The target is a Dyadobacter protein annotated as part of a plasmid stabilization system, and the sequence used may be just one domain of it.

Target sequence: MELILEKTFLKELKRCPAFVQKQVESVLESIFRATDIMHVPNCSVMQGKENKAYYRIRVGGYRIGLKYENGVVKIVTIITIQSRGDIYKKFPPK

The site comprised the target's N-terminal strand and neighbouring helices, where leucines and a phenylalanine sat among charged residues. The starting design was a 66-residue minibinder.

Starting sequence: GRSPEFELEVYKKDGILHVDIRFASGRRWVVRIALDRPEEVYARLERMLERGESFPAIIRYLLRAQ

In silico complex, binder last:
């Protein structure tokens, strides 16, 4: 699938522990190789409809917040990475 | 002649670097990232792809090139 890495996500990732950063590298590869969001490990829907939905991916004590757009091209936009306790307060966006 | 295993495009639009890699398998990887050096990124990615470096290595490079 196509990946978009937002600037905010990149800044937040730099502040994460190094082992989380390495795990996120593998997660991004999994998304890249996947043919559908349903095949991405540890990924659950948070909000949305068939062709546009917000998901979270569990990475240890952190969560990656993303938007999935299922159109002619399947696009995953990686929006944020937060602690599991903070993700519900900040994601998905309104 | 031998077909290339990949085609690589790198261009900047609206402050965002667009990386587009098309593989012989038919898979396509598109990454958008806030970087300002398209020529440097192109040259490095081209060498990494020519050496057959893994996807984790390429992702790591892009994330750390910030």
């Amino acid at each position: 699938m196509e990946l978009i890495l937002e600037k905010t996500f990149l800044k937040e990732l730099k502040r994460c522990p190094a082992f989380v950063q390495k795990q996120v590298e593998s997660v991004l590869e999994s998304i890249f190789r996947a043919t559908d969001i349903m095949h991405v490990p540890n990924c659950s829907v948070m909000q949305g409809k068939e062709n546009k939905a917000y998901y979270r991916i569990r990475v240890g004590g952190y969560r990656i917040g993303l938007k999935y757009e299922n159109g002619v091209v399947k696009i995953v936009t990686i929006i944020t990475i937060q602690s599991r306790g903070d993700i519900y307060k900040k994601f998905p966006p309104k | 002649g031998r077909s290339p295993e990949f085609e690589l495009e790198v261009y900047k639009k609206d402050g965002i670097l667009h990386v587009d890699i098309r593989f012989a398998s038919g898979r396509r990887w598109v990454v958008r990232i806030a970087l300002d050096r398209p020529e440097e990124v192109y040259a490095r990615l081209e060498r990494m792809l020519e050496r057959g470096e893994s996807f984790p290595a390429i992702i790591r490079y892009l994330l750390r090139a910030q």

The binder's third strand paired with the target backbone at Leu3 and Leu5, while its second helix lay against target Leu10, Leu13, Glu25, Glu29 and Phe32. All structures and outcomes here were computed by a predictive model, and none was measured at the bench.

### Trial 1: Q66Y

Q66Y was predicted to be tolerated, with no clear change, so the starting design remained the current lead. At the binder's C-terminus, Gln66 had rested on target Leu10. Tyrosine kept that contact, reached target Lys11 and Lys14, and hydrogen-bonded to Lys14 through its backbone. The extra contacts brought no evident benefit.

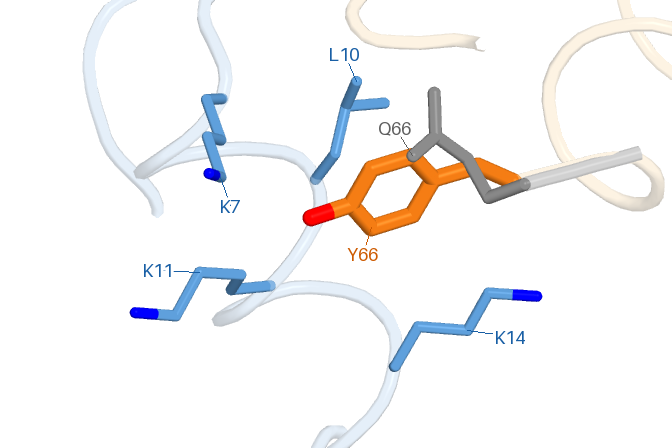
Q66Y near target Lys7, Leu10, Lys11 and Lys14, with the old side chain gray, the new one orange and target residues blue. In every panel, a dashed line is a polar contact in that particular model; the text counts only contacts that most of the models share.

### Trial 2: A34K

With A34K, the design was predicted to bind worse. Ala34, in a binder loop, had touched target Lys7, and the variant could not be placed reliably. Repulsion between the two lysines was a plausible cause.

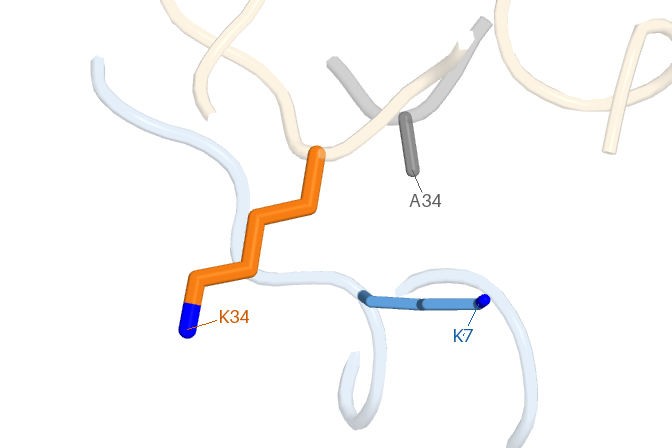
A34K beside target Lys7.

### Trial 3: Q66F

Q66F was predicted to be damaging. The terminal glutamine's contact with target Leu10 gave way to an uncertain binding mode. Phenylalanine lacks only the hydroxyl of the tolerated tyrosine, but the contacts did not explain the difference.

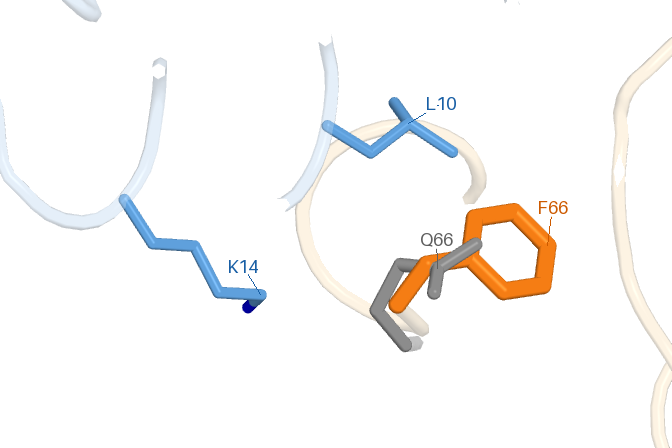
Q66F with target Leu10 and Lys14.

### Trial 4: R27E + I59K

R27E + I59K was predicted to bind far worse. Binder Arg27, on the third strand, had met target Arg33, and binder Ile59, on the second helix, had grazed target Glu25 and Leu28. No dependable complex emerged, although both new charges looked complementary on paper. Neither substitution could be blamed individually.

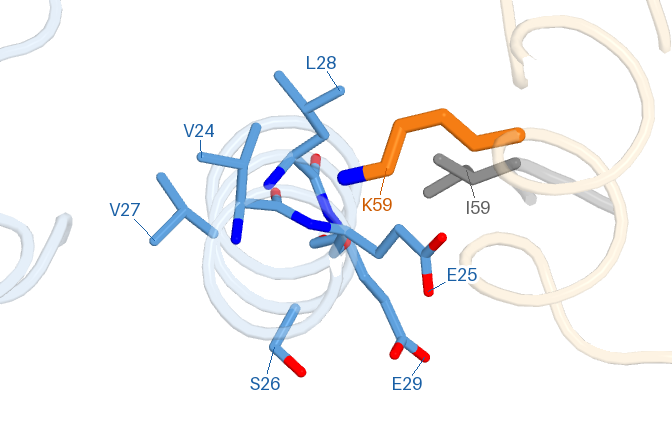
I59K laid onto the earlier design's pose, with target Val24 through Glu29.

### Trial 5: V30H

V30H left predicted binding about the same and was not kept. Binder Val30 had touched target Glu2 and paired with the backbone of target Leu3. Histidine paired with target Leu3 and Leu5, and binder Arg32 gained a salt bridge to target Glu6. Strand pairing uses main-chain atoms, which may explain the tolerance.

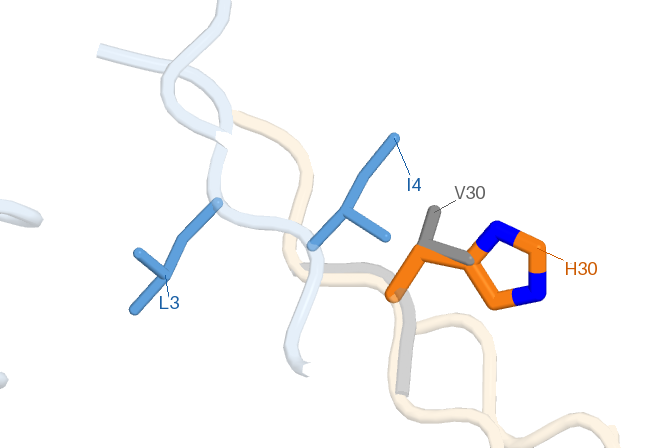
V30H with target Leu3 and Ile4, the old binder laid onto the new pose.

### Trial 6: I16E + E53A

I16E + E53A was predicted to bind far better and became the current lead. Neither binder position had made a steady contact. Now Glu16, on the second strand, formed a salt bridge with target Lys7, while Ala53, in a loop, still had no consistent partner.

Binder Arg28 also gained a backbone hydrogen bond with target Leu3, and binder Arg32 traded contact with target Ile4 for a salt bridge to Glu6. The charge pair with Lys7 was the likeliest explanation, though this trial did not separate the substitutions.

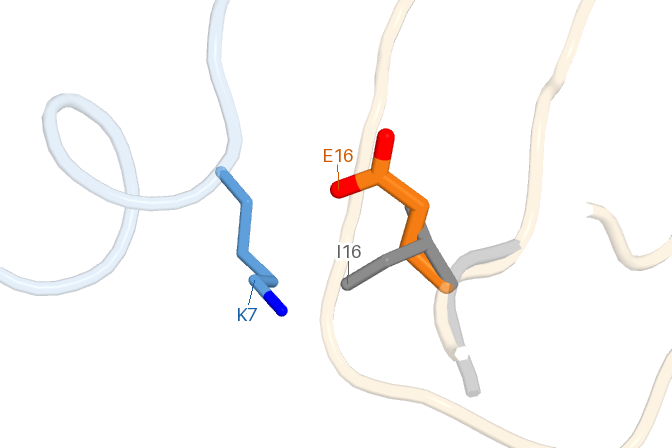
I16E beside target Lys7, the old binder laid onto the new pose.

### Trial 7: R27L

R27L was predicted to be severely damaging. Binder Arg27 had lain against target Phe32 and Arg33 and hydrogen-bonded to the latter's backbone. Leucine retained only Phe32, suggesting that arginine's reach and polar tip both mattered.

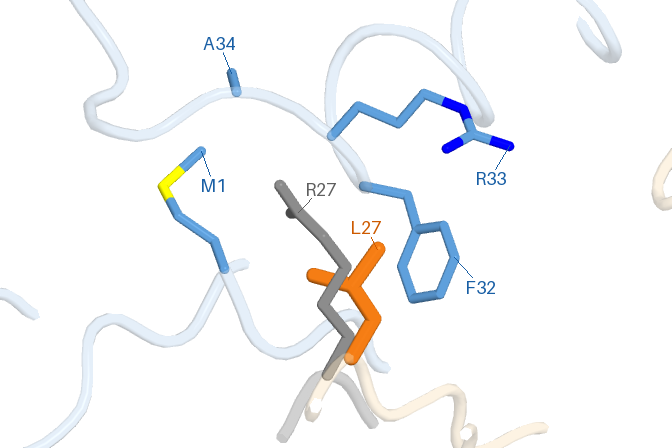
R27L with target Met1, Phe32, Arg33 and Ala34.

### Trial 8: Q66W

The Q66W variant was predicted to bind far worse. In the current lead, binder Gln66 touched target Leu10 and Lys11 and hydrogen-bonded to the Leu10 backbone and to Lys14. Tryptophan left the binder without a trustworthy placement, perhaps because it was too bulky.

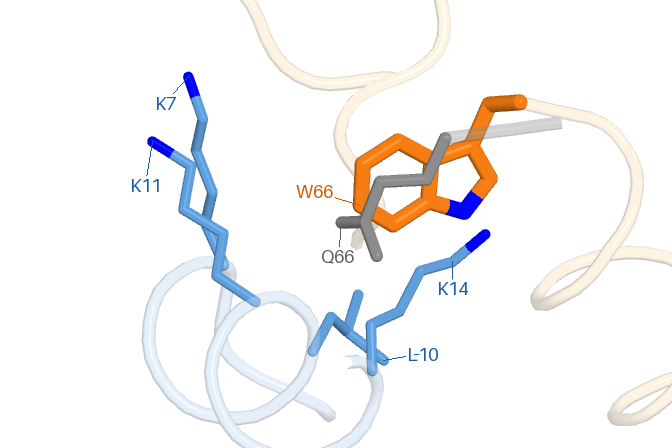
Q66W among target Lys7, Leu10, Lys11 and Lys14.

### Trial 9: A34D

A34D was predicted to be advantageous and joined the current lead. Aspartate preserved alanine's contact with target Lys7 and added a salt bridge to target Lys11, while binder Leu63 reached target Lys14. Together with the earlier lysine result, this suggested that the basic patch preferred an acidic partner.

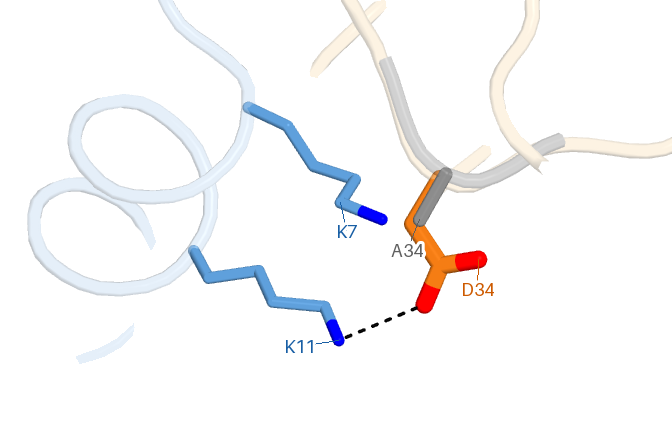
A34D with target Lys7 and Lys11.

### Trial 10: E16Y

Predicted binding was far worse with E16Y. The salt bridge to target Lys7 disappeared, and tyrosine only brushed target Glu6. Binder Phe23 also lost target Phe32, and binder Arg28 lost its bonds to target Glu2 and Leu3. This single substitution supported a role for the binder's Glu16 in its own right.

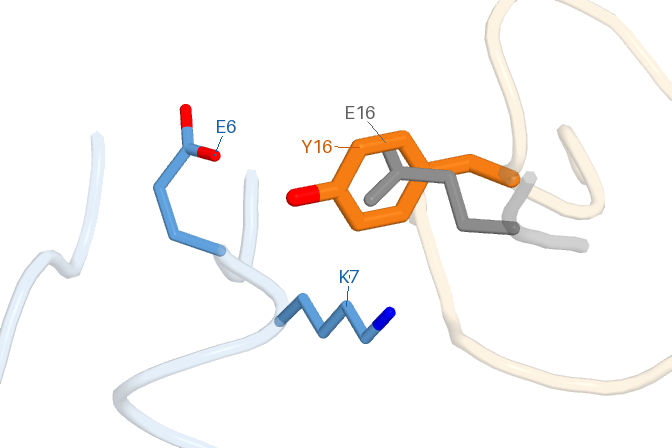
E16Y near target Glu6 and Lys7.

### Trial 11: I33W

I33W was predicted to be highly damaging. Both side chains reached target Leu10 from the binder's third strand, but other contacts shifted. Binder Asp34 exchanged packing against target Lys7 for a salt bridge, binder Ile59 gained target Leu28, and binder Leu63 lost target Lys14. The large ring may have disturbed the fit, though these mixed changes did not explain so large a loss.

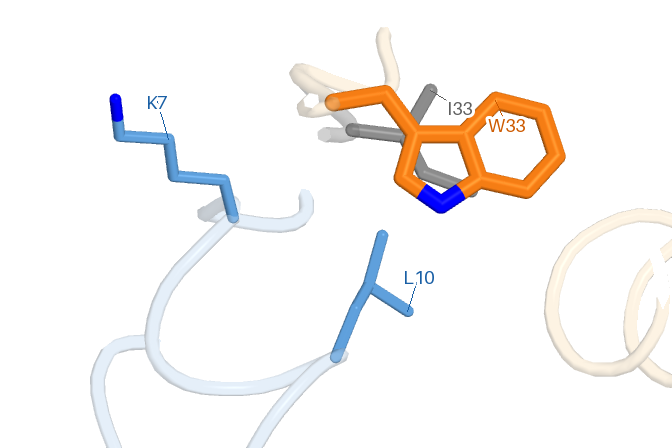
I33W with target Lys7 and Leu10.

### Trial 12: Q66Y

Q66Y, repeated on the current lead, was predicted to bind far worse. Tyrosine kept target Lys11 and Lys14 but lost glutamine's packing and hydrogen bond with target Leu10. Packing against target Ile4, Glu6 and Lys7 was also reduced. Binder Gln66 had lacked that hydrogen bond in the starting design, so the same substitution may now have had more to disrupt.

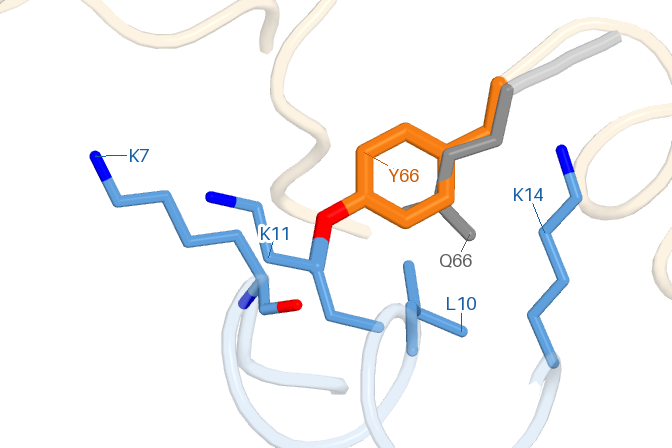
Q66Y alongside target Lys7, Leu10, Lys11 and Lys14.

### Trial 13: Q66M

Q66M was predicted to be tolerated, without a gain, and glutamine stayed. Methionine lost the hydrogen bond to target Leu10 but lay against Leu10, Lys11 and Lys14. That bond therefore seemed dispensable when a slender, flexible side chain maintained the packing.

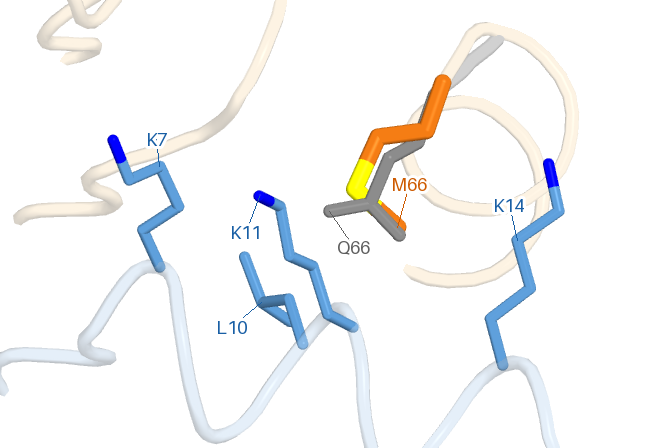
Q66M with target Lys7, Leu10, Lys11 and Lys14.

### Trial 14: D34Y

With D34Y, the design was predicted to bind much worse. Tyrosine touched target Glu6 and Lys7 but gave up the salt bridge to target Lys11. Elsewhere, binder Val30, Arg32 and Leu63 each lost packing. The result again pointed to the value of negative charge in this loop.

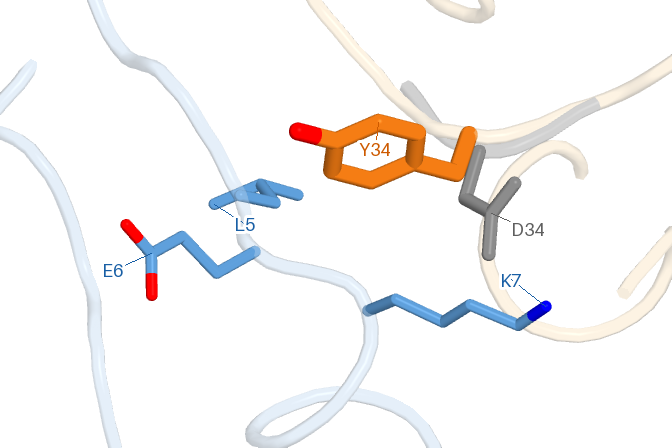
D34Y with target Leu5, Glu6 and Lys7, the old binder laid onto the new pose.

### Trial 15: V31M

V31M was predicted to be damaging. Like valine, methionine met target Leu5 from the third strand. However, binder Ile33 lost its contact with target Leu10, binder Gln66 lost its hydrogen bond there, and binder Pro56 left target Glu29. The longer side chain may have nudged the surfaces apart.

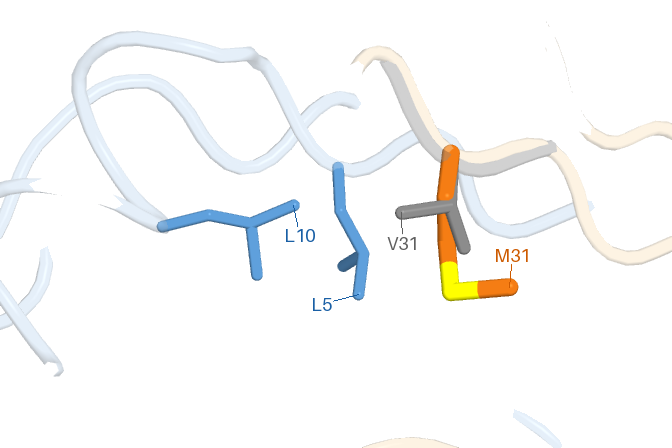
V31M near target Leu5 and Leu10.

### Trial 16: W29Y + Q66D

W29Y + Q66D was predicted to bind far worse. On the third strand, tyrosine retained tryptophan's contacts with target Leu3 and Phe32. The terminal aspartate lost target Leu10 and only skimmed Lys11 and Lys14, despite its complementary charge. Binder Ile33, Phe55 and Ile59 also lost contacts. The local changes cast more suspicion on Q66D, but neither substitution was tested alone.

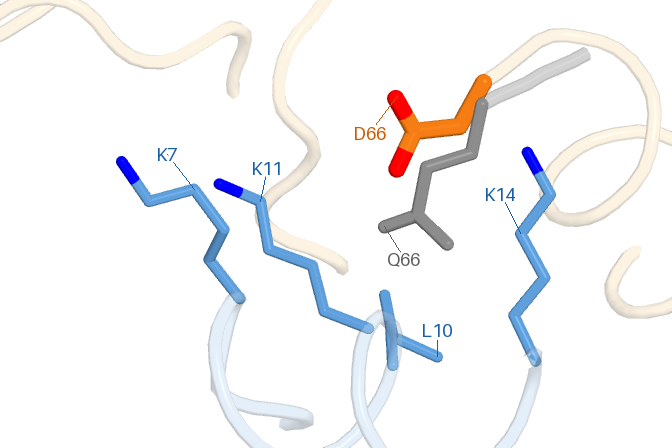
Q66D with target Lys7, Leu10, Lys11 and Lys14.

### Trial 17: I33R + L63K

I33R + L63K was predicted to be severely damaging. Binder Ile33 and Leu63 had both covered target Leu10, with Leu63 also meeting target Leu13 and Lys14. The variant had no convincing docked arrangement, probably because the pair brought positive charges to a hydrophobic patch bordered by lysines.

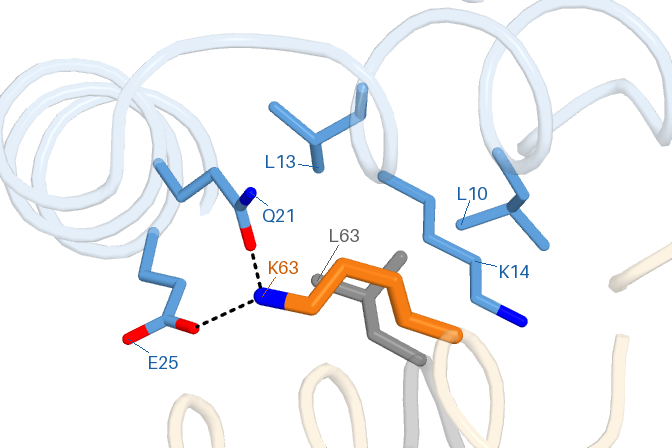
L63K with target Leu10, Leu13, Lys14, Gln21 and Glu25.

### Trial 18: W29L

W29L was predicted to bind better and was carried forward. Tryptophan had touched target Leu3 and Phe32, whereas leucine sat against Leu3 and Leu5. Binder Arg27 gained a hydrogen bond to the backbone of target Phe32, although binder Glu16 and Pro56 lost packing against target Lys7 and Glu25, respectively. The smaller aliphatic side chain may have fitted the target strand's leucines more comfortably.

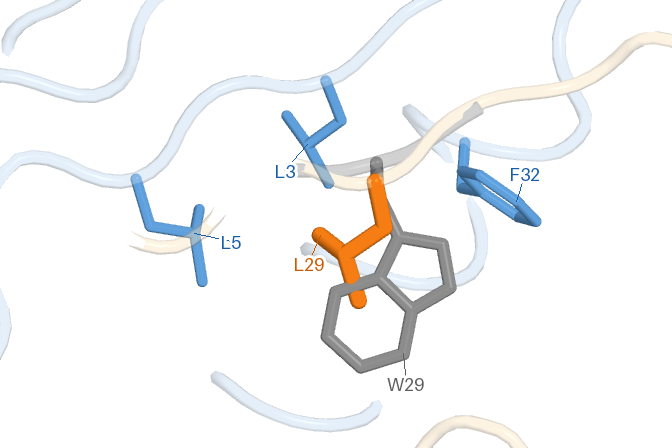
W29L with target Leu3, Leu5 and Phe32.

### Trial 19: L63W

The L63W variant was predicted to bind worse. From the binder's second helix, leucine had reached target Leu10, Leu13, Lys14 and Gln21. Tryptophan kept only Leu13 and Gln21, and binder Ile59 lost target Glu25. The larger ring apparently matched this surface less well.

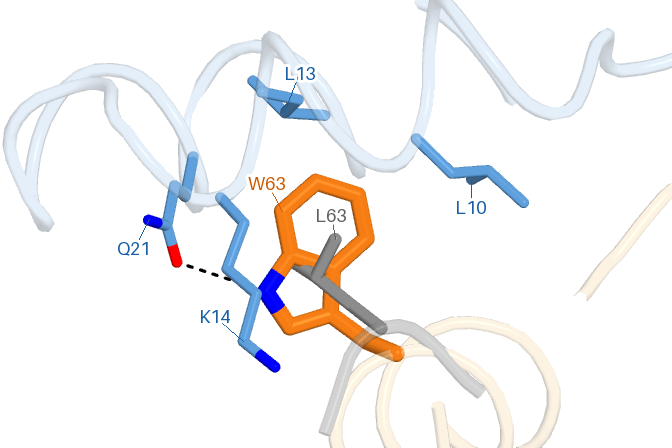
L63W with target Leu10, Leu13, Lys14 and Gln21.

### The best design and its lessons

The best design carried I16E + W29L + A34D + E53A. It was predicted to bind far better than the start, with a confidently modelled interface.

Final sequence: GRSPEFELEVYKKDGELHVDIRFASGRRLVVRIDLDRPEEVYARLERMLERGASFPAIIRYLLRAQ

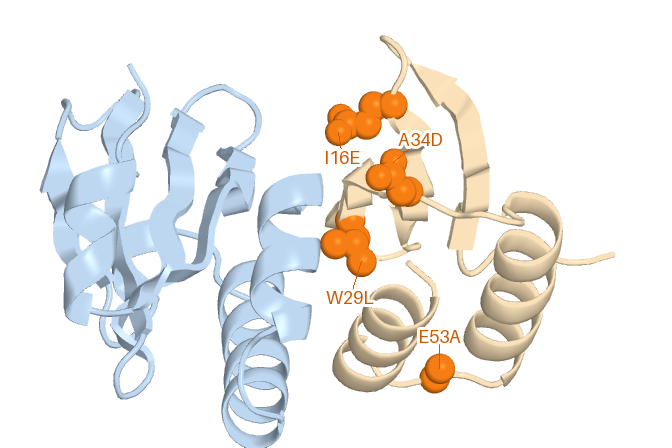
The final complex, with the target pale blue, the binder pale orange and side chains that differ from the start as orange spheres.

The predictions favored a binder strand, residues 28 to 32, paired with the target backbone at Leu3, Leu5 and Lys7. Moderately sized aliphatic side chains at binder Leu29, Val31, Ile33 and Leu63 covered the target's leucines, while binder Phe23 and Phe55 met target Phe32.

Around that core, they favored acids at binder positions 16 and 34, near the target's Lys7 and Lys11 patch, and arginine at 27 to reach the backbone of target Phe32 and Arg33. Binder Arg28, Arg32 and Arg60 paired with target Glu2, Glu6 and Glu25, though these arginines were never varied. Glutamine or methionine suited binder position 66.

The binder changes to avoid, according to the predictions, were extra bulk at 31, 33 or 63, aromatic residues at 66 in the improved interface, loss of either acid or of Arg27, and positive charge facing the target's lysine-bordered hydrophobic patch.